# Antibody Fv mutations against a small secreted protein from Methylocystaceae

The target is a small secreted protein from Methylocystaceae, or possibly one domain of it: MISRRMTILALGLGLGLGAFAQPAVADPNYLEQAISDTKEAIAAGKQMESASFVEHIDDAYDHARSAVWQTPVDPIRKGIKYLRKAAKLAKGTSLDKRIDKATEQAELALEQFQSVK

The starting antibody Fv, with its heavy and light chains each numbered sequentially: VH: QITLKESGPTLVKPTQTLTLTCTFSGFSLSTSGIGVSWIRQPPGKALEWLALIFSADVKFNNPSLKSRLTVTKDTSKNQVVLTMTNMDPVDTATYYCARVQISKGFDYWGQGTLVTVSS VL: DIQMTQSPSSLSTSVGDRVTITCRASQGIDLSLAWYQQKPGKAPKLLIYEASSLFSGVASRFSGSGSGTDFTFTISSLQPEDVATYFCQQDAEQPMTFGQGTKLEIK

A model of the two together, with the target as the first chain:
């Protein structure tokens, strides 16, 4: 199937033949993505890899914000609060102690996300 | 250094589809955690959030308008496009695009473009 | 939707005065609140994010405080260039919502 060009060519004709159904795209499970990202952040934080920790925390935060927009429940809100604190503790620091504290906050976020039925 | 600019028609008839383009520079949508959002402001009224798109292809439309809104991006052109169907006189507003970073608000805005919907 | 209610709706005061504007969320939003300044005919400018963090390049006379549902924006000593409308905005949940604005004038 020449999906894009065939769709364009059928635009003016309205043919039933000219458009193939796209596979249904499953809605993203944002909570599961936030959980995965938080686990990766924790792994990075335990290895004192602060740049990787921050990257995964930022990704987790994006997905958690999406998750609460789909399902506005308190465990997700609390998890987001813990991710904010983890990010604040990890950014701009060169101290391993602050990464340890940031990782503890990420663990609290994970606990909250995993508590959602 | 960071700039955004809205472009598109300034006059639209009722029922027509509005297409607005946000062209930006000084940042890339390939950067994790960076997004572009559309916001509108009817004359003399509060701002209303319309849509948001992030680098990870995460998109959100305001639920009150979601069936009318489509947001897409072209990372190679540093562009984000808003399409809004079935325009009505109540949709007359200044339309803005703005950069968003997680937990840091809408930090850079375009100048806005007034779109008037009338017969 | 989370409603954001500002008080007062308008304010007229003198150069050098302390200005306080409040914003109330209809439900808890933790620290997910920003403040913007908008001058007539211009786009909003971000002043404060995450309730109390000052955006880069913003004058230190601007500040924010609060958490949960009650937030305060303060100008410690009003300057002539601060004549504008000020908005709060929550990003805790979609849709992101803005306060109706507070119009600040100098008498």
């Amino acid at each position: 199937m020449i999906s894009r060009r065939m769709t364009i060519l059928a635009l003016g004709l309205g043919l039933g033949l000219g458009a193939f159904a796209q596979p249904a795209v499953a809605d993203p499970n944002y909570l599961e993505q936030a959980i995965s990202d938080t686990k990766e952040a924790i792994a990075a934080g335990k290895q004192m890899e602060s740049a990787s920790f921050v990257e995964h925390i930022d990704d987790a935060y994006d997905h958690a914000r999406s998750a609460v927009w789909q399902t506005p429940v308190d465990p997700i809100r609390k998890g987001i609060k813990y991710l904010r604190k983890a990010a604040k503790l990890a950014k701009g620091t060169s101290l391993d102690k602050r990464i340890d504290k940031a990782t503890e906050q990420a663990e609290l976020a994970l606990e909250q996300f995993q508590s959602v039925k | 250094q960071i700039t955004l600019k809205e472009s598109g028609p300034t006059l639209v008839k009722p029922t027509q589809t509005l297409t607005l383009t946000c062209t930006f520079s000084g940042f890339s949508l390939s950067t994790s955690g960076i997004g572009v959002s559309w916001i509108r402001q009817p004359p003399g009224k509060a701002l209303e959030w319309l849509a948001l798109i992030f680098s990870a292809d995460v998109k959100f439309n305001n639920p009150s308008l979601k069936s009318r809104l489509t947001v897409t991006k072209d990372t190679s052109k540093n562009q984000v496009v808003l399409t809004m169907t079935n325009m009505d006189p109540v949709d007359t507003a200044t339309y803005y695009c703005a950069r968003v970073q997680i937990s840091k608000g809408f930090d850079y805005w375009g100048q806005g473009t007034l779109v008037t919907v009338s017969s | 939707d989370i409603q954001m209610t500002q008080s007062p709706s308008s304010l007229s005061t003198s150069v050098g005065d302390r200005v306080t504007i409040t914003c109330r969320a209809s439900q808890g939003i933790d620290l997910s609140l920003a403040w913007y300044q908008q001058k007539p005919g211009k786009a909003p400018k971000l002043l404060i994010y995450e309730a109390s963090s000052l955006f880069s390049g913003v004058a230190s006379r601007f500040s924010g405080s609060g958490s949960g549902t009650d937030f305060t924006f303060t100008i410690s000593s009003l300057q002539p260039e601060d004549v504008a409308t000020y908005f709060c905005q929550q990003d805790a949940e979609q849709p992101m919502t803005f306060g109706q604005g507070t119009k600040l004038e100098i008498k």

All structures and binding effects described here are computed predictions, not measurements.

## The CDR-L1 and CDR-H2 sides of the interface

The first trial makes light D30Y in the starting design, our initial reference. Light D30 rests against target K81 and forms a salt bridge with target R84. Predicted affinity falls, and the mutation is dropped. The variant cannot be placed reliably on the target, so its contacts are unknown, but a neutral ring is probably a poor substitute for a carboxylate beside two basic residues.

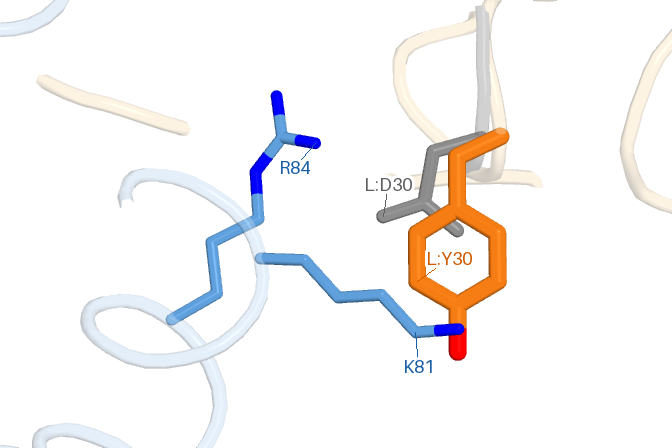
Light D30Y overlaid on the reference pose, with the old side chain gray, the new one orange, and target K81 and R84 blue. Only one of the repeated predictions is pictured each time, with dashes for its possible hydrogen bonds; the text goes by what most predictions agree on, which may be fewer bonds.

The next trial combines heavy F60V and light E50I. Heavy F60 lies against target Y30, S66 and W69, while light E50 pairs with target R84. Computed binding goes down sharply, and neither mutation is kept. No trustworthy binding geometry emerges. Losing the aromatic surface, the salt bridge or both could be responsible.

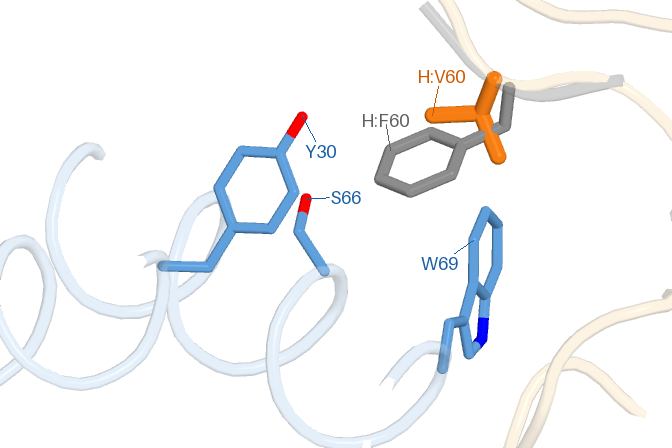
Heavy F60V overlaid on the reference pose, near target Y30, S66 and W69.

Light I29F and light S32A come together in CDR-L1. Light I29 has no stable target contact, whereas light S32 hydrogen-bonds to target R84. Predicted binding is essentially unchanged, so the reference stands. Light F29 makes no lasting contact either, and light A32 only grazes target R65. The serine's hydrogen bond seems dispensable here, unless the phenylalanine offsets its loss.

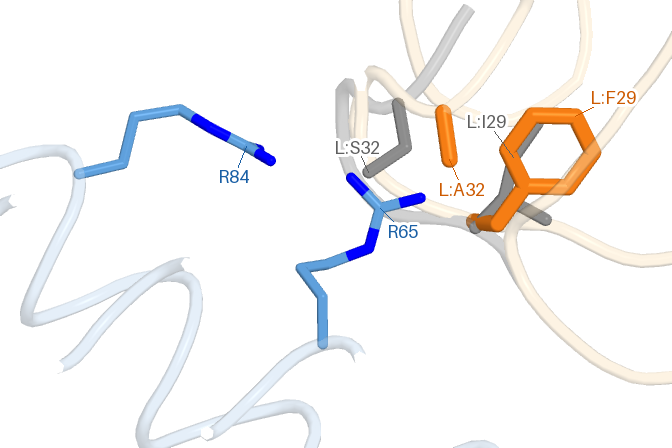
Light S32A and I29F, with target R65 and R84.

Heavy F60S alone replaces the ring that meets target Y30, S66 and W69. Predicted binding is reduced, and phenylalanine stays. The modelled complex is too uncertain to show new contacts. This trial does isolate the position, and it suggests that a small polar side chain cannot supply the broad nonpolar surface that the target's aromatic residues favor.

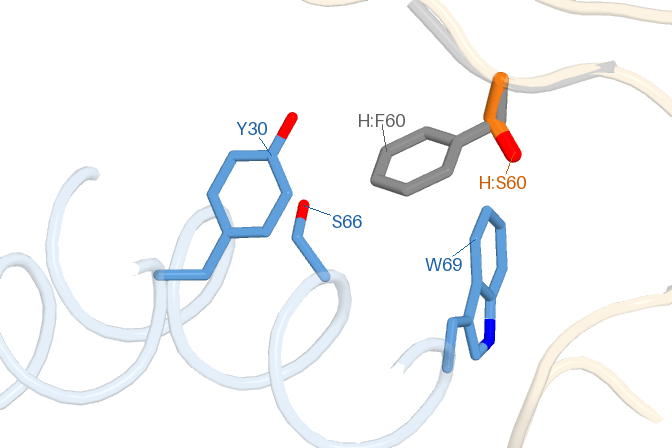
Heavy F60S superimposed on the reference pose, with target Y30, S66 and W69.

## The heavy-chain loops around target Y30 and W69

Heavy A56D changes a CDR-H2 alanine that has no consistent contact with the target. Predicted affinity rises, and this variant becomes the reference. Heavy D56 sits against target P28 and hydrogen-bonds to target Y30. Heavy V58 also reaches target P28, and heavy I102 meets target W69. A carboxylate is a good acceptor for a tyrosine hydroxyl, so the new bond may anchor this edge of the interface.

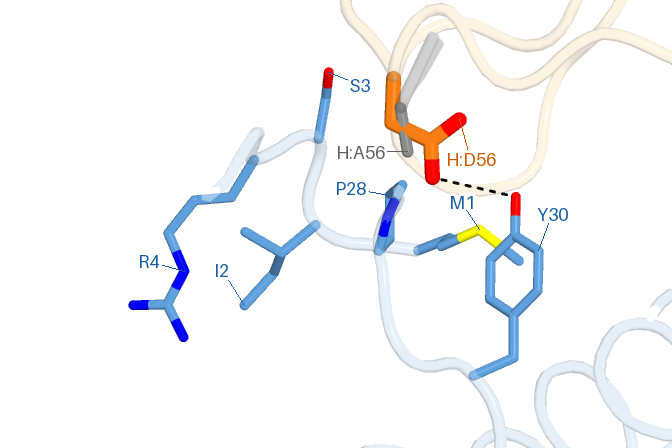
Heavy A56D, with the earlier binder laid onto the new pose, near target P28, Y30 and M1 to R4.

At the same position, heavy D56I exchanges the aspartate touching target P28 and Y30 for a branched hydrocarbon. Computed binding goes down, so aspartate is retained. Heavy I56 touches both target residues, but its side chain cannot hydrogen-bond. Since alanine and isoleucine both trail aspartate, the polar interaction probably matters more than filling the space.

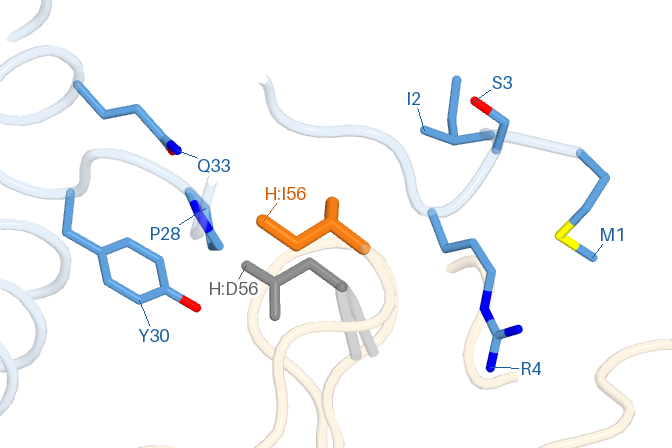
Heavy D56I beside target P28, Y30, Q33 and M1 to R4.

The following trial pairs heavy S55L with heavy S103G. Heavy S55 has no regular target partner, and heavy S103 lies against target R65 in the current reference. Predicted affinity falls, and both serines stay. Heavy L55 finds no partner, while heavy G103 scarcely reaches target R65. Heavy D56 loses its contact with target P28 and its bond to target Y30, and light E50 parts from target Y61. The leucine may displace its neighbor, or the glycine may loosen CDR-H3; the trial cannot separate the two.

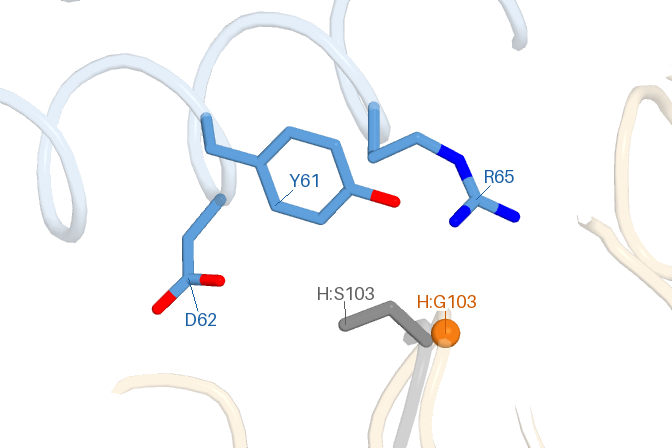
Heavy S103G, with target Y61, D62 and R65.

Heavy S32K and heavy V100L alter CDR-H1 and CDR-H3 at positions with no persistent target contact. Predicted binding is improved, and both mutations enter the reference. Heavy L100 now presses on target W69, while heavy K32 only brushes target D59 and H63. Heavy F54, I102 and S103 gain contacts with target W69, D62 and Y61, respectively, although light Q94 loses its hydrogen bond to the target W69 backbone. Fuller burial of the tryptophan is a plausible cause, but this trial alone cannot credit either mutation.

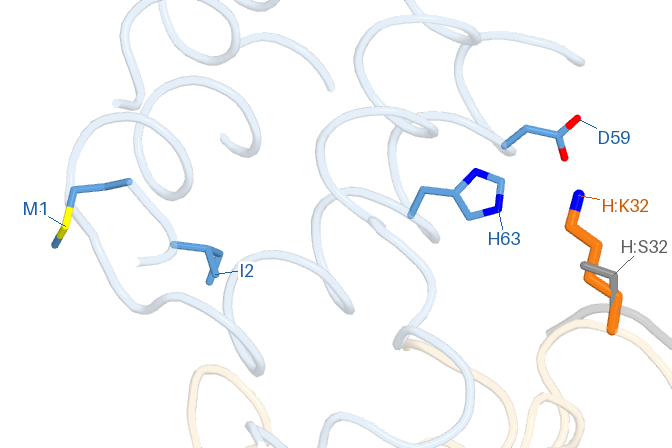
Heavy S32K near target D59, H63, M1 and I2.

## The light-chain loops along the target helices

Light A92P changes a CDR-L3 alanine in faint contact with target R65, V68 and W69. Predicted affinity falls steeply, and alanine remains. Light P92 only skims target V68. Light Q94 regains its bond to the target W69 backbone, but target R65 loses hydrogen bonds from light S32 and the light D91 backbone. Proline restricts both its own backbone and that of the preceding residue, which may turn light D91 away from its preferred geometry.

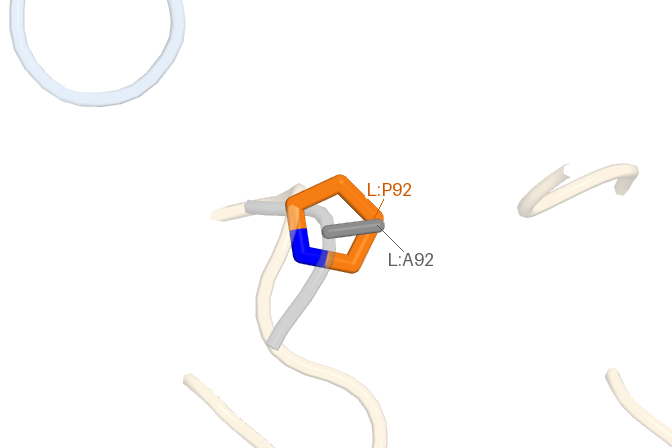
Light A92P, with no target residue near enough to be drawn.

Light D30Y returns, this time with light D91R. Light D30 contacts target K81 and pairs with target R84. Light D91 forms a salt bridge with target R65 and backbone hydrogen bonds to target R65 and W69. Predicted binding is greatly reduced, and the pair is discarded. The variant has no dependable placement on the target. Removing two negative charges and adding a positive one likely works against this basic surface, though the arginine's own share is not isolated.

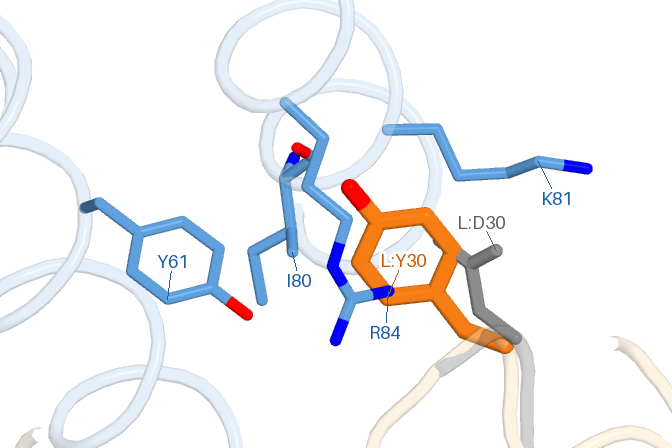
Light D30Y overlaid on the reference pose, with target Y61, I80, K81 and R84.

Light Q94M replaces a glutamine that leans on target W69 but no longer hydrogen-bonds to it. Computed binding goes up, making this the new reference. Light M94 lies against the same tryptophan. Elsewhere, heavy K32 gains a salt bridge with target D59, while heavy D56 loses contact with target P28, heavy S103 its hydrogen bond to target D62, and light D30 its packing against target R84. A flexible nonpolar side chain probably suits the indole ring better than an amide does.

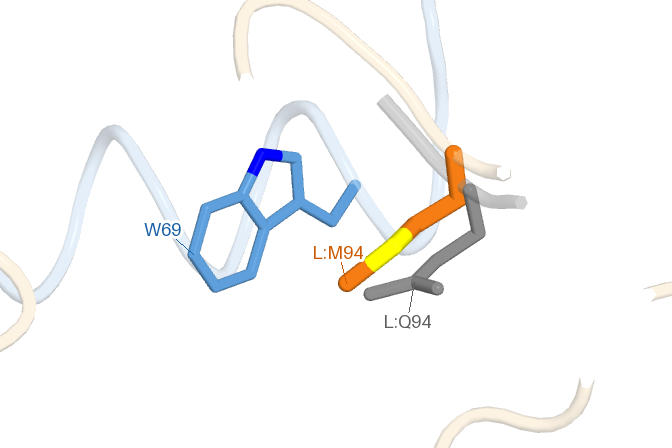
Light Q94M beside target W69.

## The pocket around target W69 and its rim

Heavy F54L swaps out a CDR-H2 ring that contacts target W69. Predicted affinity rises, and leucine is carried forward. Heavy L54 settles against target Y30 instead. Heavy D56 also gains packing against that tyrosine, and light E50 adds a salt bridge with target R65. The smaller, still hydrophobic side chain may let the surrounding loops seat more closely.

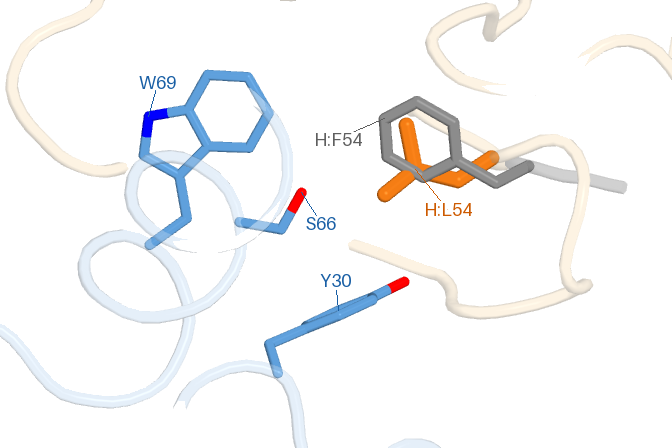
Heavy F54L among target Y30, S66 and W69.

In CDR-H3, heavy I102P replaces a residue that touches target D62, R65 and W69 and hydrogen-bonds through its backbone to target R65. The result is reduced predicted binding, so isoleucine stays. Heavy P102 makes only glancing contact with target D62 and S66. Heavy S103 gains a hydrogen bond to target D62 and light E50 meets target Y61, but these apparently cannot replace the isoleucine's packing and backbone bond.

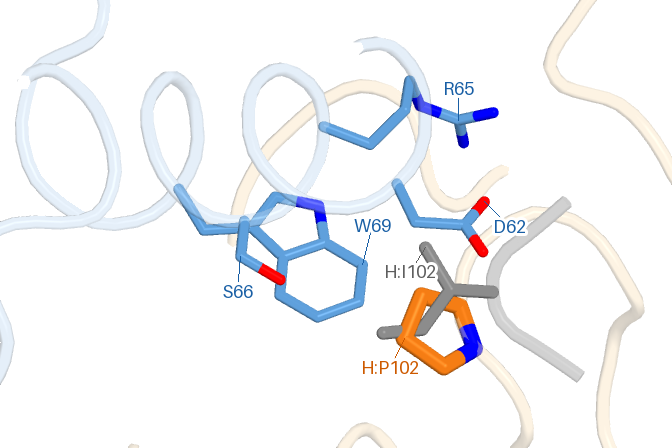
Heavy I102P, with target D62, R65, S66 and W69.

Heavy K32S restores the starting serine in place of the lysine paired with target D59. Computed binding holds about level, and the reference keeps its lysine. Heavy S32 has only a marginal contact with target H63. The salt bridge seems to add little, perhaps because water competes for both charges. This points to heavy V100L as the likelier source of the earlier joint gain, although the background has since changed.

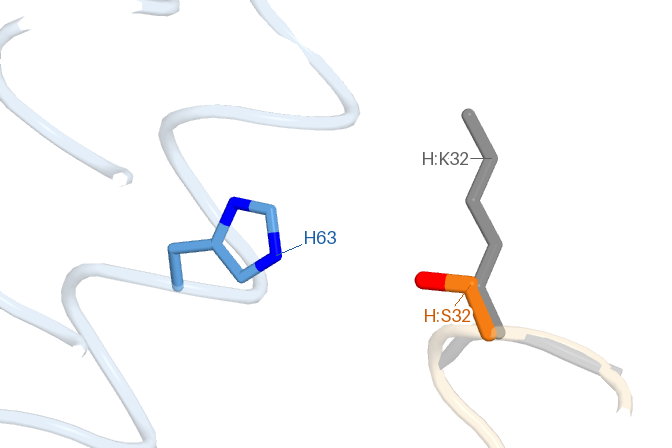
Heavy K32S near target H63, with the earlier binder laid onto the new pose.

Heavy L52I and heavy L54V put beta-branched residues where leucines contact target W69 and Y30, respectively. Predicted affinity falls, and both leucines are retained. Heavy I52 has no stable target contact, and heavy V54 hardly reaches target Y30. The hydrogen bonds from heavy D56 to target Y30 and from light S32 to target R65 also disappear. Leucine branches farther from the backbone, and that reach probably matters at one or both positions.

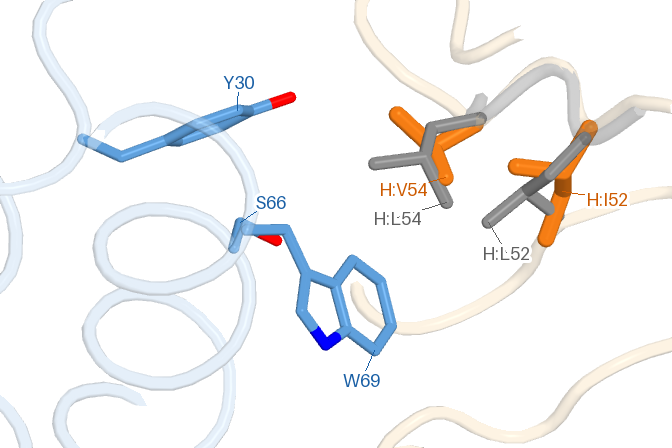
Heavy L54V and L52I, with target Y30, S66 and W69.

Light M96V shortens a CDR-L3 side chain that rests on target W69. Predicted binding is about the same, leaving methionine in the reference. Light V96 no longer holds a target contact, and light E50 loses its salt bridge with target R65. Light D91, however, now packs against target W69, which may compensate.

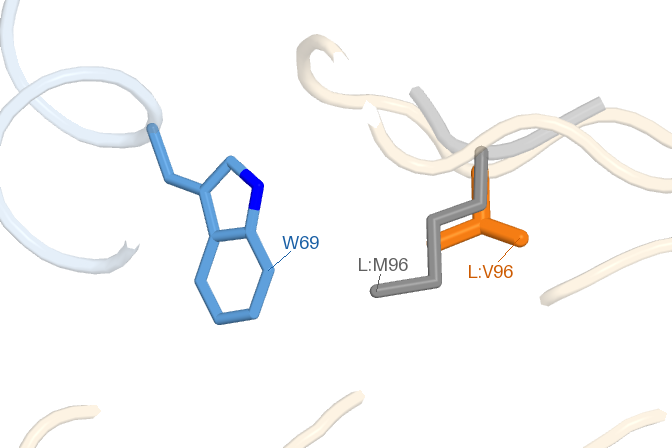
Light M96V beside target W69.

Heavy F60Y adds a hydroxyl to the ring that now lies against target W69 and Q70. Computed binding goes down, and phenylalanine is kept. Heavy Y60 preserves both contacts, but heavy L52 loses target W69, and target R65 loses its bond to the heavy I102 backbone and its salt bridge with light E50. The ring's own contacts do not explain the decline; accommodating the hydroxyl may shift the wider interface.

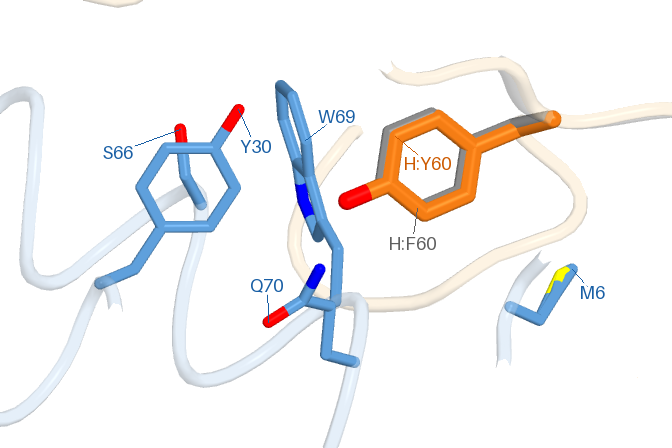
Heavy F60Y near target M6, Y30, S66, W69 and Q70, with the earlier binder laid onto the new pose.

## The interface as a whole

The best design of the series carries heavy S32K, F54L, A56D and V100L together with light Q94M. Its predicted binding is greatly improved over the start, and its interface is modelled with confidence.

Its sequence is: VH: QITLKESGPTLVKPTQTLTLTCTFSGFSLSTKGIGVSWIRQPPGKALEWLALILSDDVKFNNPSLKSRLTVTKDTSKNQVVLTMTNMDPVDTATYYCARLQISKGFDYWGQGTLVTVSS VL: DIQMTQSPSSLSTSVGDRVTITCRASQGIDLSLAWYQQKPGKAPKLLIYEASSLFSGVASRFSGSGSGTDFTFTISSLQPEDVATYFCQQDAEMPMTFGQGTKLEIK

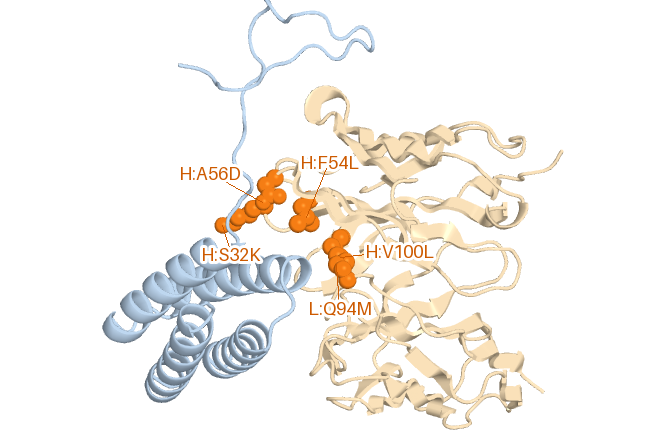
The final complex, with the target pale blue, the binder pale orange and the side chains that differ from the start as orange spheres.

The predictions favor a hydrophobic enclosure for target W69, built from heavy L52, F60, L100 and I102 and light M94 and M96. Phenylalanine is preferred to serine or tyrosine at heavy 60, whereas light 96 tolerates valine. Beside target Y30, they favor leucine at heavy 54 and a hydrogen-bonding aspartate at heavy 56.

Across the target's basic surface, the favored partners are acidic: light D30 and E50 for target R84, and light D91 and E50 for target R65. Light E93 also pairs with target R77, though no trial tests it. The heavy K32 salt bridge and the light S32 hydroxyl appear less important.

To preserve predicted affinity, avoid removing or reversing those light-chain charges, replacing heavy L52 and L54 together with beta-branched residues, or combining leucine at heavy 55 with glycine at heavy 103. Keep proline out of light 92 and heavy 102, where the loop backbones help to hold target R65.